# Mutations in an antibody Fv against a Lar family protein

The target is a Lar family restriction alleviation protein from Variovorax.

Target sequence: MEPITSIDRYEPDHAHRCEVCGGTPVVSGVKDGKTVYVATMCGPCLWNEPRAIDPGTWNEGSGG

Starting Fv, with heavy (HC) and light (LC) chains each numbered sequentially: VH: QVQLVQSGAEVKKPGASVKVSCKGSGYTFTDQWMHWVRQAPGQRLEWIGEIDPEDGETKYNQKFKGRVTLTVDISASTAYMELSSLRSEDTAVYYCARYDHDTADFIWGQGTLVTVSS VL: DVVMTQSPLSLPVTPGEPASISCRSSQSLVLFEFINLLNWYLQKPGQSPQLLIYGASNRFSGVPDRFSGSGSGTDFTLKISRVEAEDVGVYYCMQKLTSELTFGQGTKVEIK

Modelled complex:
């Protein structure tokens, strides 16, 4: 599988649970209108950022 | 404030079982998975497994599968780890831990020393 | 299974001198070319682990700037620019690519 090196935006995936904390939604990556990656983690666990519980924060300039 | 308080130290003989408790306070107990990790003397931290307190779903490190059971008592806000068929190699400090979104890190229990000796 | 390997395992230091600890993962820990799922912890004697560095290079809140992390993918480094007496303990790298949280062997930093 080719490594995913870039994405256009992040989107919430409510169908999967964070493998670290059990929360939803997990983070997915979209490129060219297609989901190319589904992370195993929710925003806070992925970015170590409390604000990332809100998917609205995921595209504010580098996932933070 | 979020706290995880574990039961006291145990001394066991080989072949016995031990059940360590971990009481959570300062948060909604069912909101986060509970992890269990141990550290034998001079050894690395070793993940044992995790449990979803809401429905009891578990995942285990294959090394311990068949000997470890994770459970919860929601009404007591308490998670339990039971390890059976104890061996001297199971001597370790056992920790419970949960992820805390407010600090973006795990909150750890104080640890429970389990000593297995003949 | 992800295997985490640290070097060195023992690191005696003189206060005021630098220290460097390496960590290697058997699998790449980078997502989207820049999110590294690698944390560094310090476990002081008698304490639970405390987070120092997350995402390979980001200092956790309250961590002094003498601690820095670098690396990506499979090779990571923790540096302490000037070791202080309070820095003694065992340093761990940890991957969180999978739910089976995996730690390195630890590097024991002690004053010589």
């Amino acid at each position: 599988m080719e490594p995913i090196t870039s994405i256009d935006r992040y989107e919430p995936d409510h169908a999967h649970r964070c493998e670290v904390c059990g929360g939803t939604p997990v983070v997915s990556g979209v490129k060219d209108g297609k989901t190319v990656y589904v992370a195993t983690m929710c925003g806070p666990c992925l970015w170590n950022e409390p604000r990332a519980i809100d998917p609205g924060t995921w595209n504010e300039g580098s996932g933070g | 404030q979020v706290q995880l308080v574990q039961s006291g130290a145990e001394v066991k003989k080989p072949g016995a079982s031990v059940k360590v408790s971990c009481k959570g306070s300062g948060y909604t107990f069912t909101d986060q998975w509970m992890h269990w990790v141990r550290q034998a003397p001079g050894q690395r931290l070793e993940w044992i497994g995790e449990i979803d307190p809401e429905d009891g779903e578990t995942k285990y490190n294959q090394k311990f599968k068949g000997r470890v059971t994770l459970t919860v008592d929601i009404s007591a806000s308490t998670a339990y780890m039971e390890l059976s068929s104890l061996r001297s190699e199971d001597t370790a400090v056992y920790y419970c831990a949960r992820y805390d979104h407010d600090t973006a890190d795990f909150i750890w229990g104080q640890g429970t020393l389990v000593t297995v000796s003949s | 299974d992800v295997v985490m390997t640290q070097s060195p395992l023992s690191l005696p230091v003189t206060p005021g001198e630098p220290a460097s600890i390496s960590c290697r993962s058997s699998q790449s820990l980078v997502l989207f070319e820049f999110i590294n799922l690698l944390n560094w912890y310090l476990q002081k004697p008698g304490q639970s682990p405390q987070l120092l560095i997350y995402g390979a290079s980001n200092r956790f809140s309250g961590v002094p700037d003498r601690f820095s992390g670098s690396g990506s993918g499979t090779d990571f480094t923790l540096k302490i620019s000037r070791v202080e007496a309070e820095d003694v303990g065992v340093y761990y790298c940890m991957q969180k690519l999978t739910s089976e949280l995996t730690f390195g062997q630890g590097t024991k930093v002690e004053i010589k």

All structures and changes in binding here are computed predictions, not measurements.

## HC p.Trp33Tyr and LC p.Glu33Asp

According to the model, HC p.Trp33Tyr with LC p.Glu33Asp likely enhances binding. In CDR-H1, tyrosine keeps tryptophan's packing on target Cys21 and Gly22 and the main-chain hydrogen bond to Cys21, and adds target Glu19. In CDR-L1, the shorter aspartate largely withdraws from target Thr5. CDR-H3 contacts shift too, and neither mutation can be credited alone. This design becomes the parent.

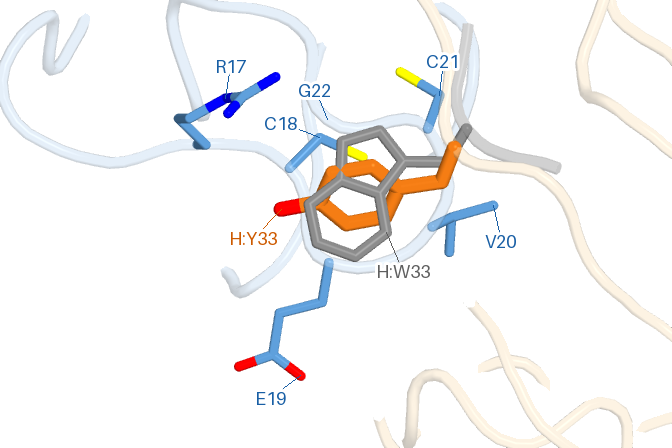
HC p.Trp33Tyr, old side chain gray and new orange, beside target residues Arg17 through Gly22 in blue. The close-ups each come from a single predicted structure, whose polar contacts are dashed; the discussion ignores those that don't recur across predictions.

## HC p.His101Gln

The predicted verdict on HC p.His101Gln is neutral. This CDR-H3 histidine lies against target Cys21, Pro44 and Ile53. Glutamine keeps the first two, suggesting that the ring and its Ile53 contact are dispensable. The parent stays.

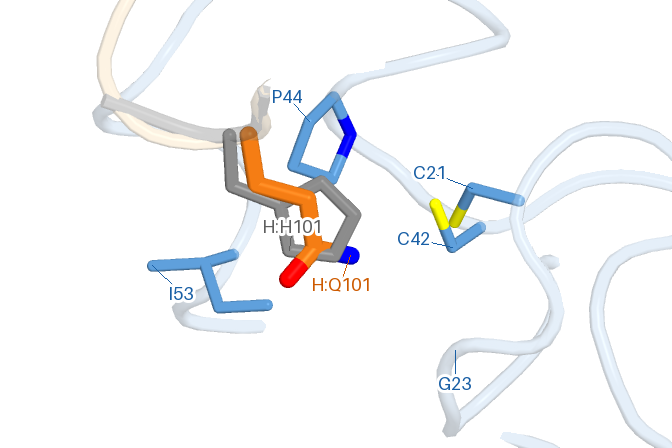
HC p.His101Gln with target Cys21, Pro44 and Ile53.

## HC p.Glu50Gln

The HC p.Glu50Gln design is modelled to engage the target about as strongly as the parent. The CDR-H2 glutamate only grazes target Glu19 and Val20, and glutamine grazes Glu19 alone. A salt bridge from HC Lys59 to target Glu19 disappears without evident net cost. Glutamate is retained.

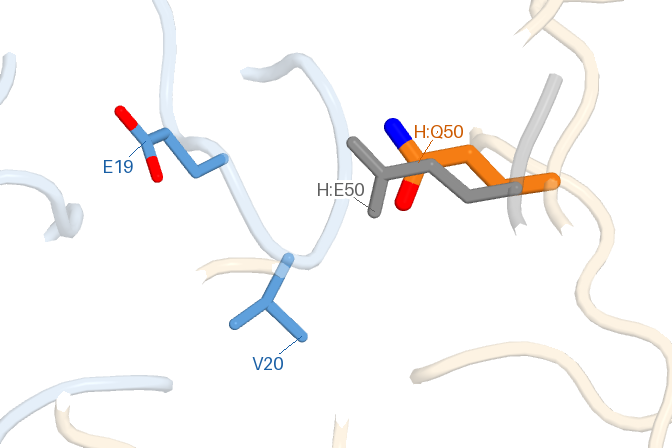
HC p.Glu50Gln near target Glu19 and Val20.

## LC p.Leu37Trp

LC p.Leu37Trp is worth a look because it is predicted to impair binding. In CDR-L1, leucine rests on target Met41, whereas tryptophan meets target Leu46 instead. HC Tyr99 also shifts from target Cys21 to Val20, and HC His101 loses target Ile53. The indole may be too bulky here, and the parent keeps leucine.

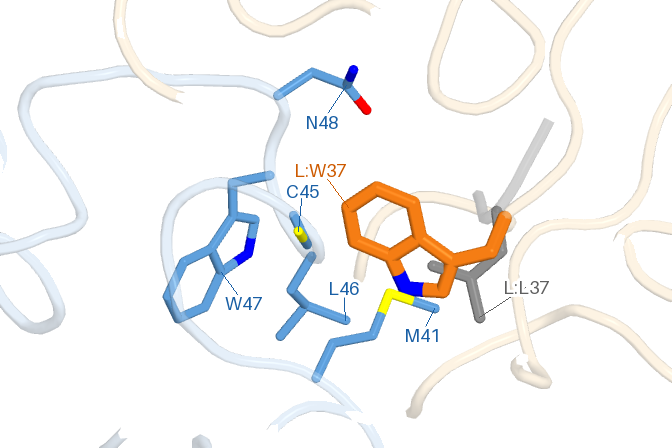
LC p.Leu37Trp with target Met41 and Cys45 through Asn48.

## LC p.Leu37Ile

What LC p.Leu37Ile does to computed binding is leave it about as it is. Isoleucine, the same size as leucine, keeps target Met41 and adds Leu46. HC Tyr99 makes the same shift as in the tryptophan design, so that shift alone seems unlikely to explain the earlier loss. The parent is unchanged.

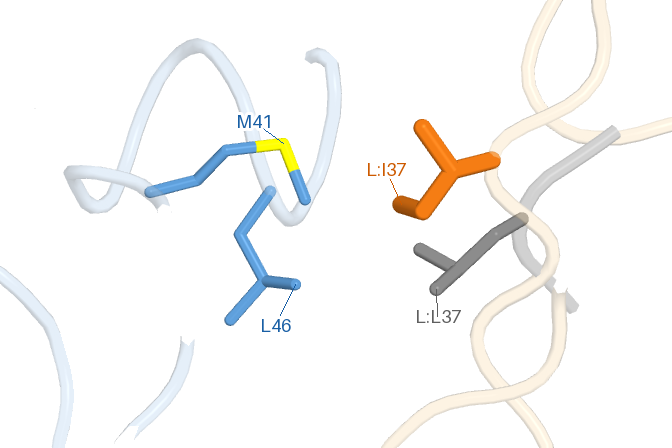
LC p.Leu37Ile beside target Met41 and Leu46.

## HC p.Gln32Leu

The HC p.Gln32Leu design behaves as an improved binder in the model. Where the CDR-H1 glutamine hardly reaches target Cys21, leucine packs against it. A nonpolar side chain plausibly covers this sulfur-bearing residue better than an amide does. Leucine is carried forward.

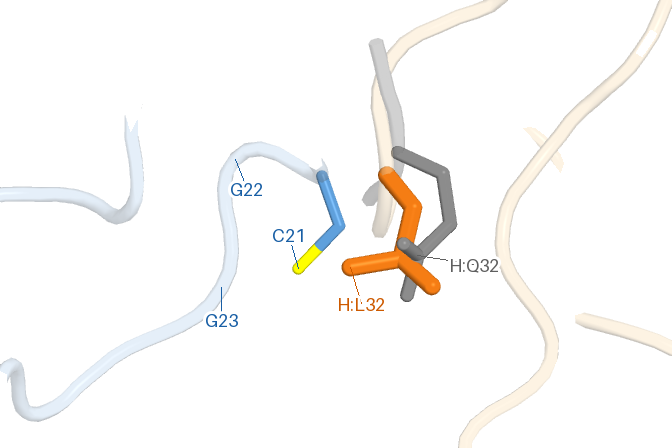
HC p.Gln32Leu with target Cys21, Gly22 and Gly23.

## LC p.Leu37Tyr

From what the model says, LC p.Leu37Tyr likely diminishes binding. Tyrosine keeps target Met41 and adds Leu46, as isoleucine does, but LC Phe32 loses target Ile7. With two aromatics unfavorable and isoleucine tolerated, the likely issue is bulk in this loop. Leucine stays.

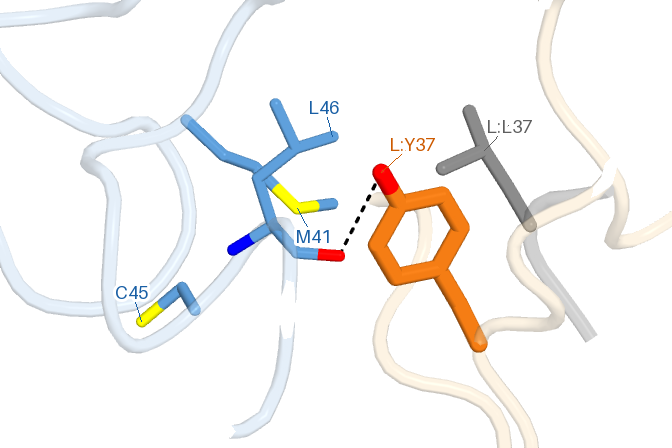
LC p.Leu37Tyr with target Met41, Cys45 and Leu46.

## HC p.Tyr99Phe

For HC p.Tyr99Phe, the computed verdict is a gain. Removing the hydroxyl sacrifices a hydrogen bond to the target Pro44 backbone, while the CDR-H3 ring still covers target Cys21, Pro44 and Cys45. Perhaps that bond does not repay the cost of desolvating the hydroxyl. Elsewhere, LC Ile35 gains target Tyr10, LC Lys96 gains packing on target Leu46, and LC Leu37 loses target Met41. This is the new parent.

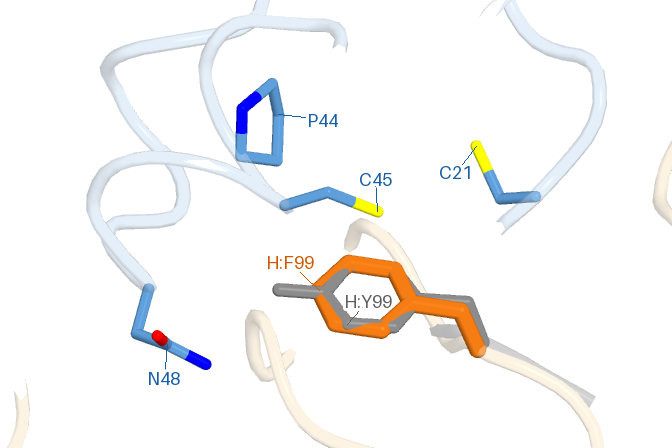
HC p.Tyr99Phe with target Cys21, Pro44, Cys45 and Asn48.

## LC p.Leu101Trp

The LC p.Leu101Trp design is expected to engage the target about as strongly as the parent. Neither side chain at this CDR-L3 position makes a lasting target contact. LC Tyr54 gains a hydrogen bond to target Glu49 while LC Lys96 loses its packing on target Leu46. The mutation is set aside.

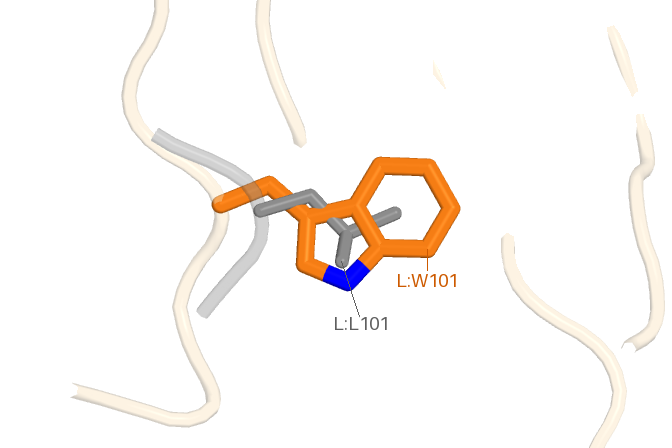
LC p.Leu101Trp, with no target residue close enough to draw.

## HC p.Lys59Ile

HC p.Lys59Ile is of interest because it hardly moves predicted binding. In this parent, the CDR-H2 lysine only brushes target Glu19, and isoleucine makes no persistent contact. There seems little to lose at this peripheral position, and the parent stands.

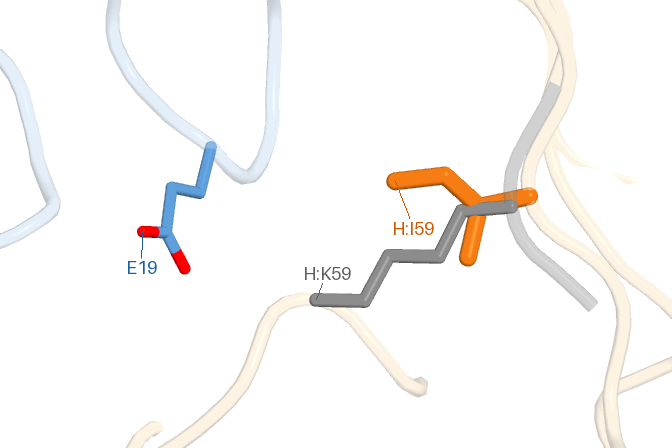
HC p.Lys59Ile with target Glu19.

## LC p.Lys96Tyr

The modelled effect of LC p.Lys96Tyr is to weaken binding. The CDR-L3 lysine packs against target Met41 and Leu46 and hydrogen-bonds to target Asn48 and the Cys45 and Leu46 backbones. Tyrosine loses both Leu46 interactions, plausibly because one hydroxyl cannot serve as many acceptors as an ammonium group. The bond from LC Asn39 to target Asn48 also goes, as does some CDR-L1 packing on target Thr5 and Tyr37. Lysine stays.

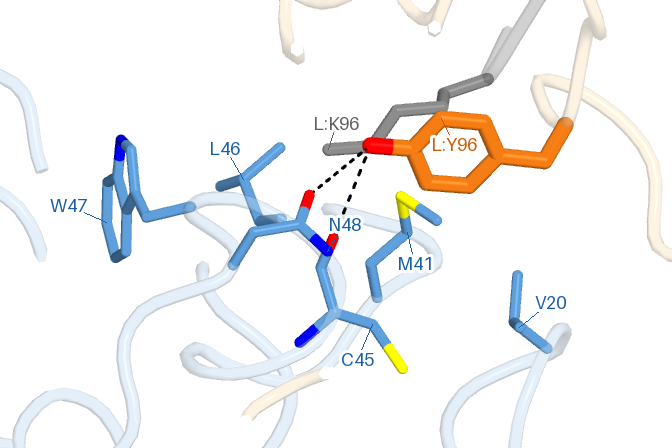
LC p.Lys96Tyr with target Met41, Cys45, Leu46 and Asn48.

## HC p.Asp52Ser

The HC p.Asp52Ser design is predicted to behave much like the parent. Serine gives up the CDR-H2 aspartate's salt bridge to target Arg17, but HC Glu54 forms one instead, which may compensate. Aspartate is retained.

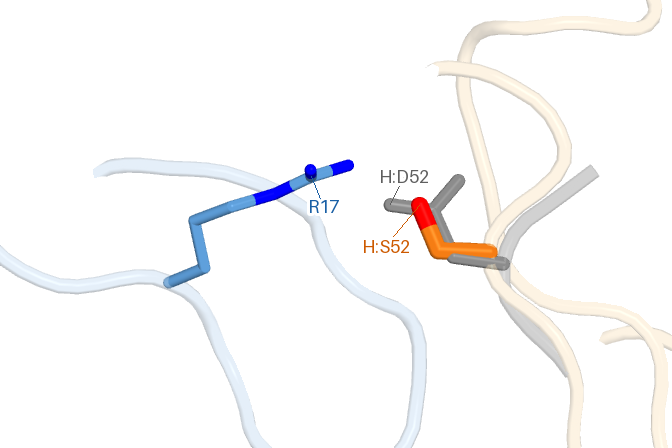
HC p.Asp52Ser near target Arg17.

## HC p.Phe99Leu and LC p.Lys96Arg

By the model's account, HC p.Phe99Leu with LC p.Lys96Arg likely diminishes binding. Leucine keeps target Cys21 and Cys45 but loses Pro44. Arginine preserves the charge and the bonds to target Cys45 and Asn48, yet loses Met41 and Leu46. LC Asn39 and LC Leu51 also let go of target Asn48, and new heavy-chain contacts with target Arg17 apparently cannot compensate. Either mutation could be responsible, and neither is kept.

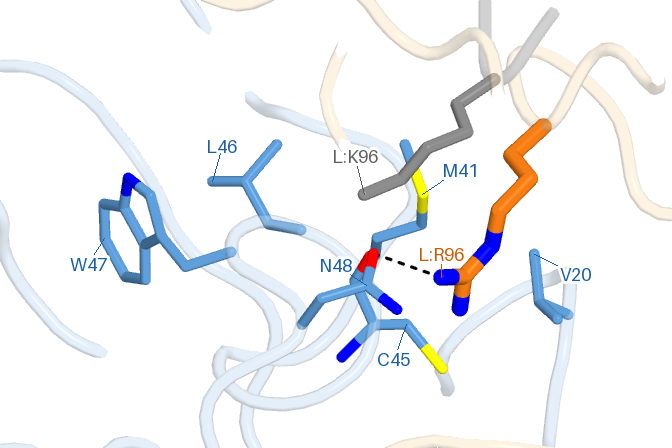
LC p.Lys96Arg with target Met41, Cys45, Leu46 and Asn48.

## LC p.Tyr54Lys

The predicted verdict on LC p.Tyr54Lys is a gain. This framework tyrosine lies against target Trp47 and Asn48. Lysine gives up Trp47 but still packs on Asn48, hydrogen-bonds to its backbone and forms a salt bridge with target Glu49. A flexible cation seems to suit this polar, acidic loop better than a ring. The mutation joins the parent.

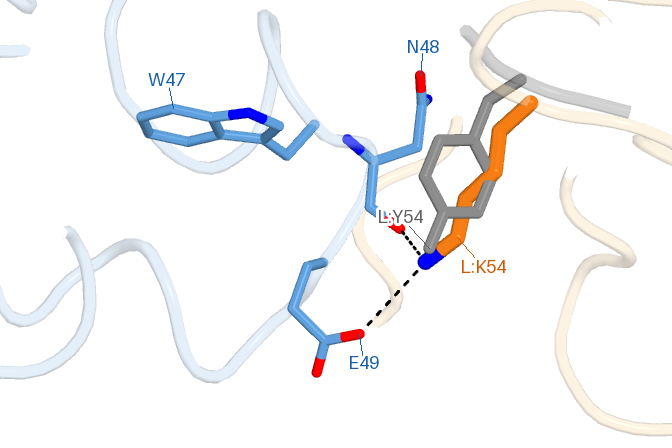
LC p.Tyr54Lys with target Trp47, Asn48 and Glu49.

## HC p.Asp102Asn and LC p.Ile35Trp

The design with HC p.Asp102Asn and LC p.Ile35Trp is computed to engage the target about as strongly as the parent. In CDR-H3, aspartate and asparagine both just skim target Pro50. In CDR-L1, tryptophan trades target Tyr10 for packing on target Trp47 and a hydrogen bond to the Leu46 backbone. Gains and losses may balance, though the two effects cannot be separated. Neither mutation is carried forward.

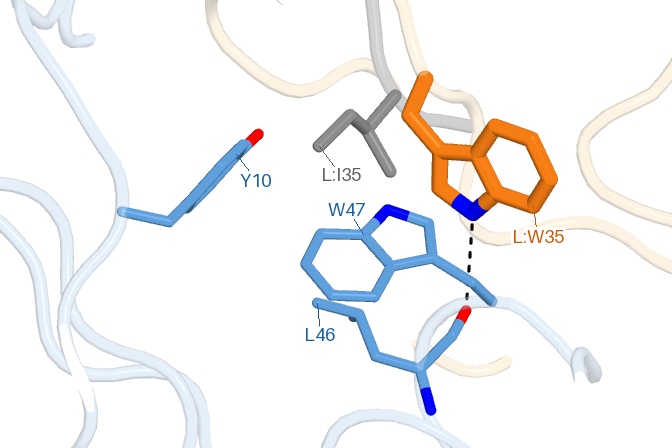
LC p.Ile35Trp with target Tyr10, Leu46 and Trp47.

## LC p.Phe32Asn

LC p.Phe32Asn deserves a look because it leaves predicted binding about the same. The CDR-L1 phenylalanine spans target Ile4, Ile7, Tyr10 and Tyr37, whereas asparagine keeps only Tyr37, adding a hydrogen bond to it. The contacts do not explain why losing so much hydrophobic packing is tolerated. The parent stays.

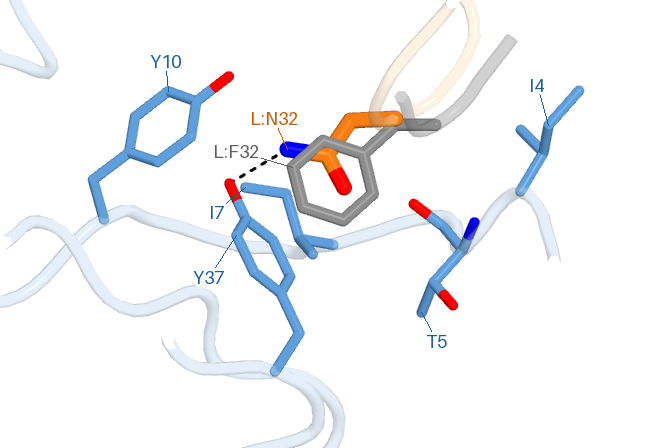
LC p.Phe32Asn with target Ile4, Ile7, Tyr10 and Tyr37.

## The resulting design

The best design carries HC p.Gln32Leu, p.Trp33Tyr and p.Tyr99Phe with LC p.Glu33Asp and p.Tyr54Lys. It is predicted to bind far better than the starting Fv, with moderate confidence in the modelled interface.

Final sequence: VH: QVQLVQSGAEVKKPGASVKVSCKGSGYTFTDLYMHWVRQAPGQRLEWIGEIDPEDGETKYNQKFKGRVTLTVDISASTAYMELSSLRSEDTAVYYCARFDHDTADFIWGQGTLVTVSS VL: DVVMTQSPLSLPVTPGEPASISCRSSQSLVLFDFINLLNWYLQKPGQSPQLLIKGASNRFSGVPDRFSGSGSGTDFTLKISRVEAEDVGVYYCMQKLTSELTFGQGTKVEIK

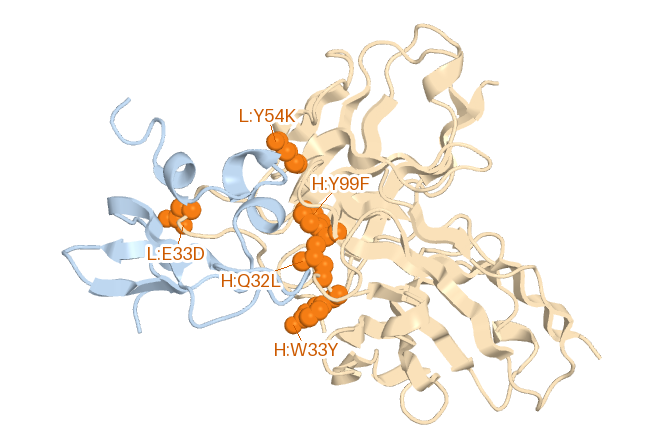
The final complex, target pale blue and binder pale orange, with side chains that differ from the start as orange spheres.

## What this target wants from a binder

The predictions favor nonpolar cover over target Cys21, Pro44 and Cys45, supplied by HC Leu32 and HC Phe99. Beside them, HC Tyr33 and HC His35 hydrogen-bond to the target backbone at Cys21 and Val20.

Along target Cys45 to Glu49, they favor slender, positively charged donors: LC Lys96 for Asn48 and the backbone at the helix end, and LC Lys54 for Asn48 and Glu49. Target Arg17 appears able to take its acidic partner from either HC Asp52 or HC Glu54.

They favor a medium aliphatic residue at LC 37 and argue against tryptophan or tyrosine there, tyrosine at LC 96, and pairing HC Leu99 with LC Arg96. The substitutions tried at HC 50, 59 and 101 and LC 32 and 101 make little predicted difference.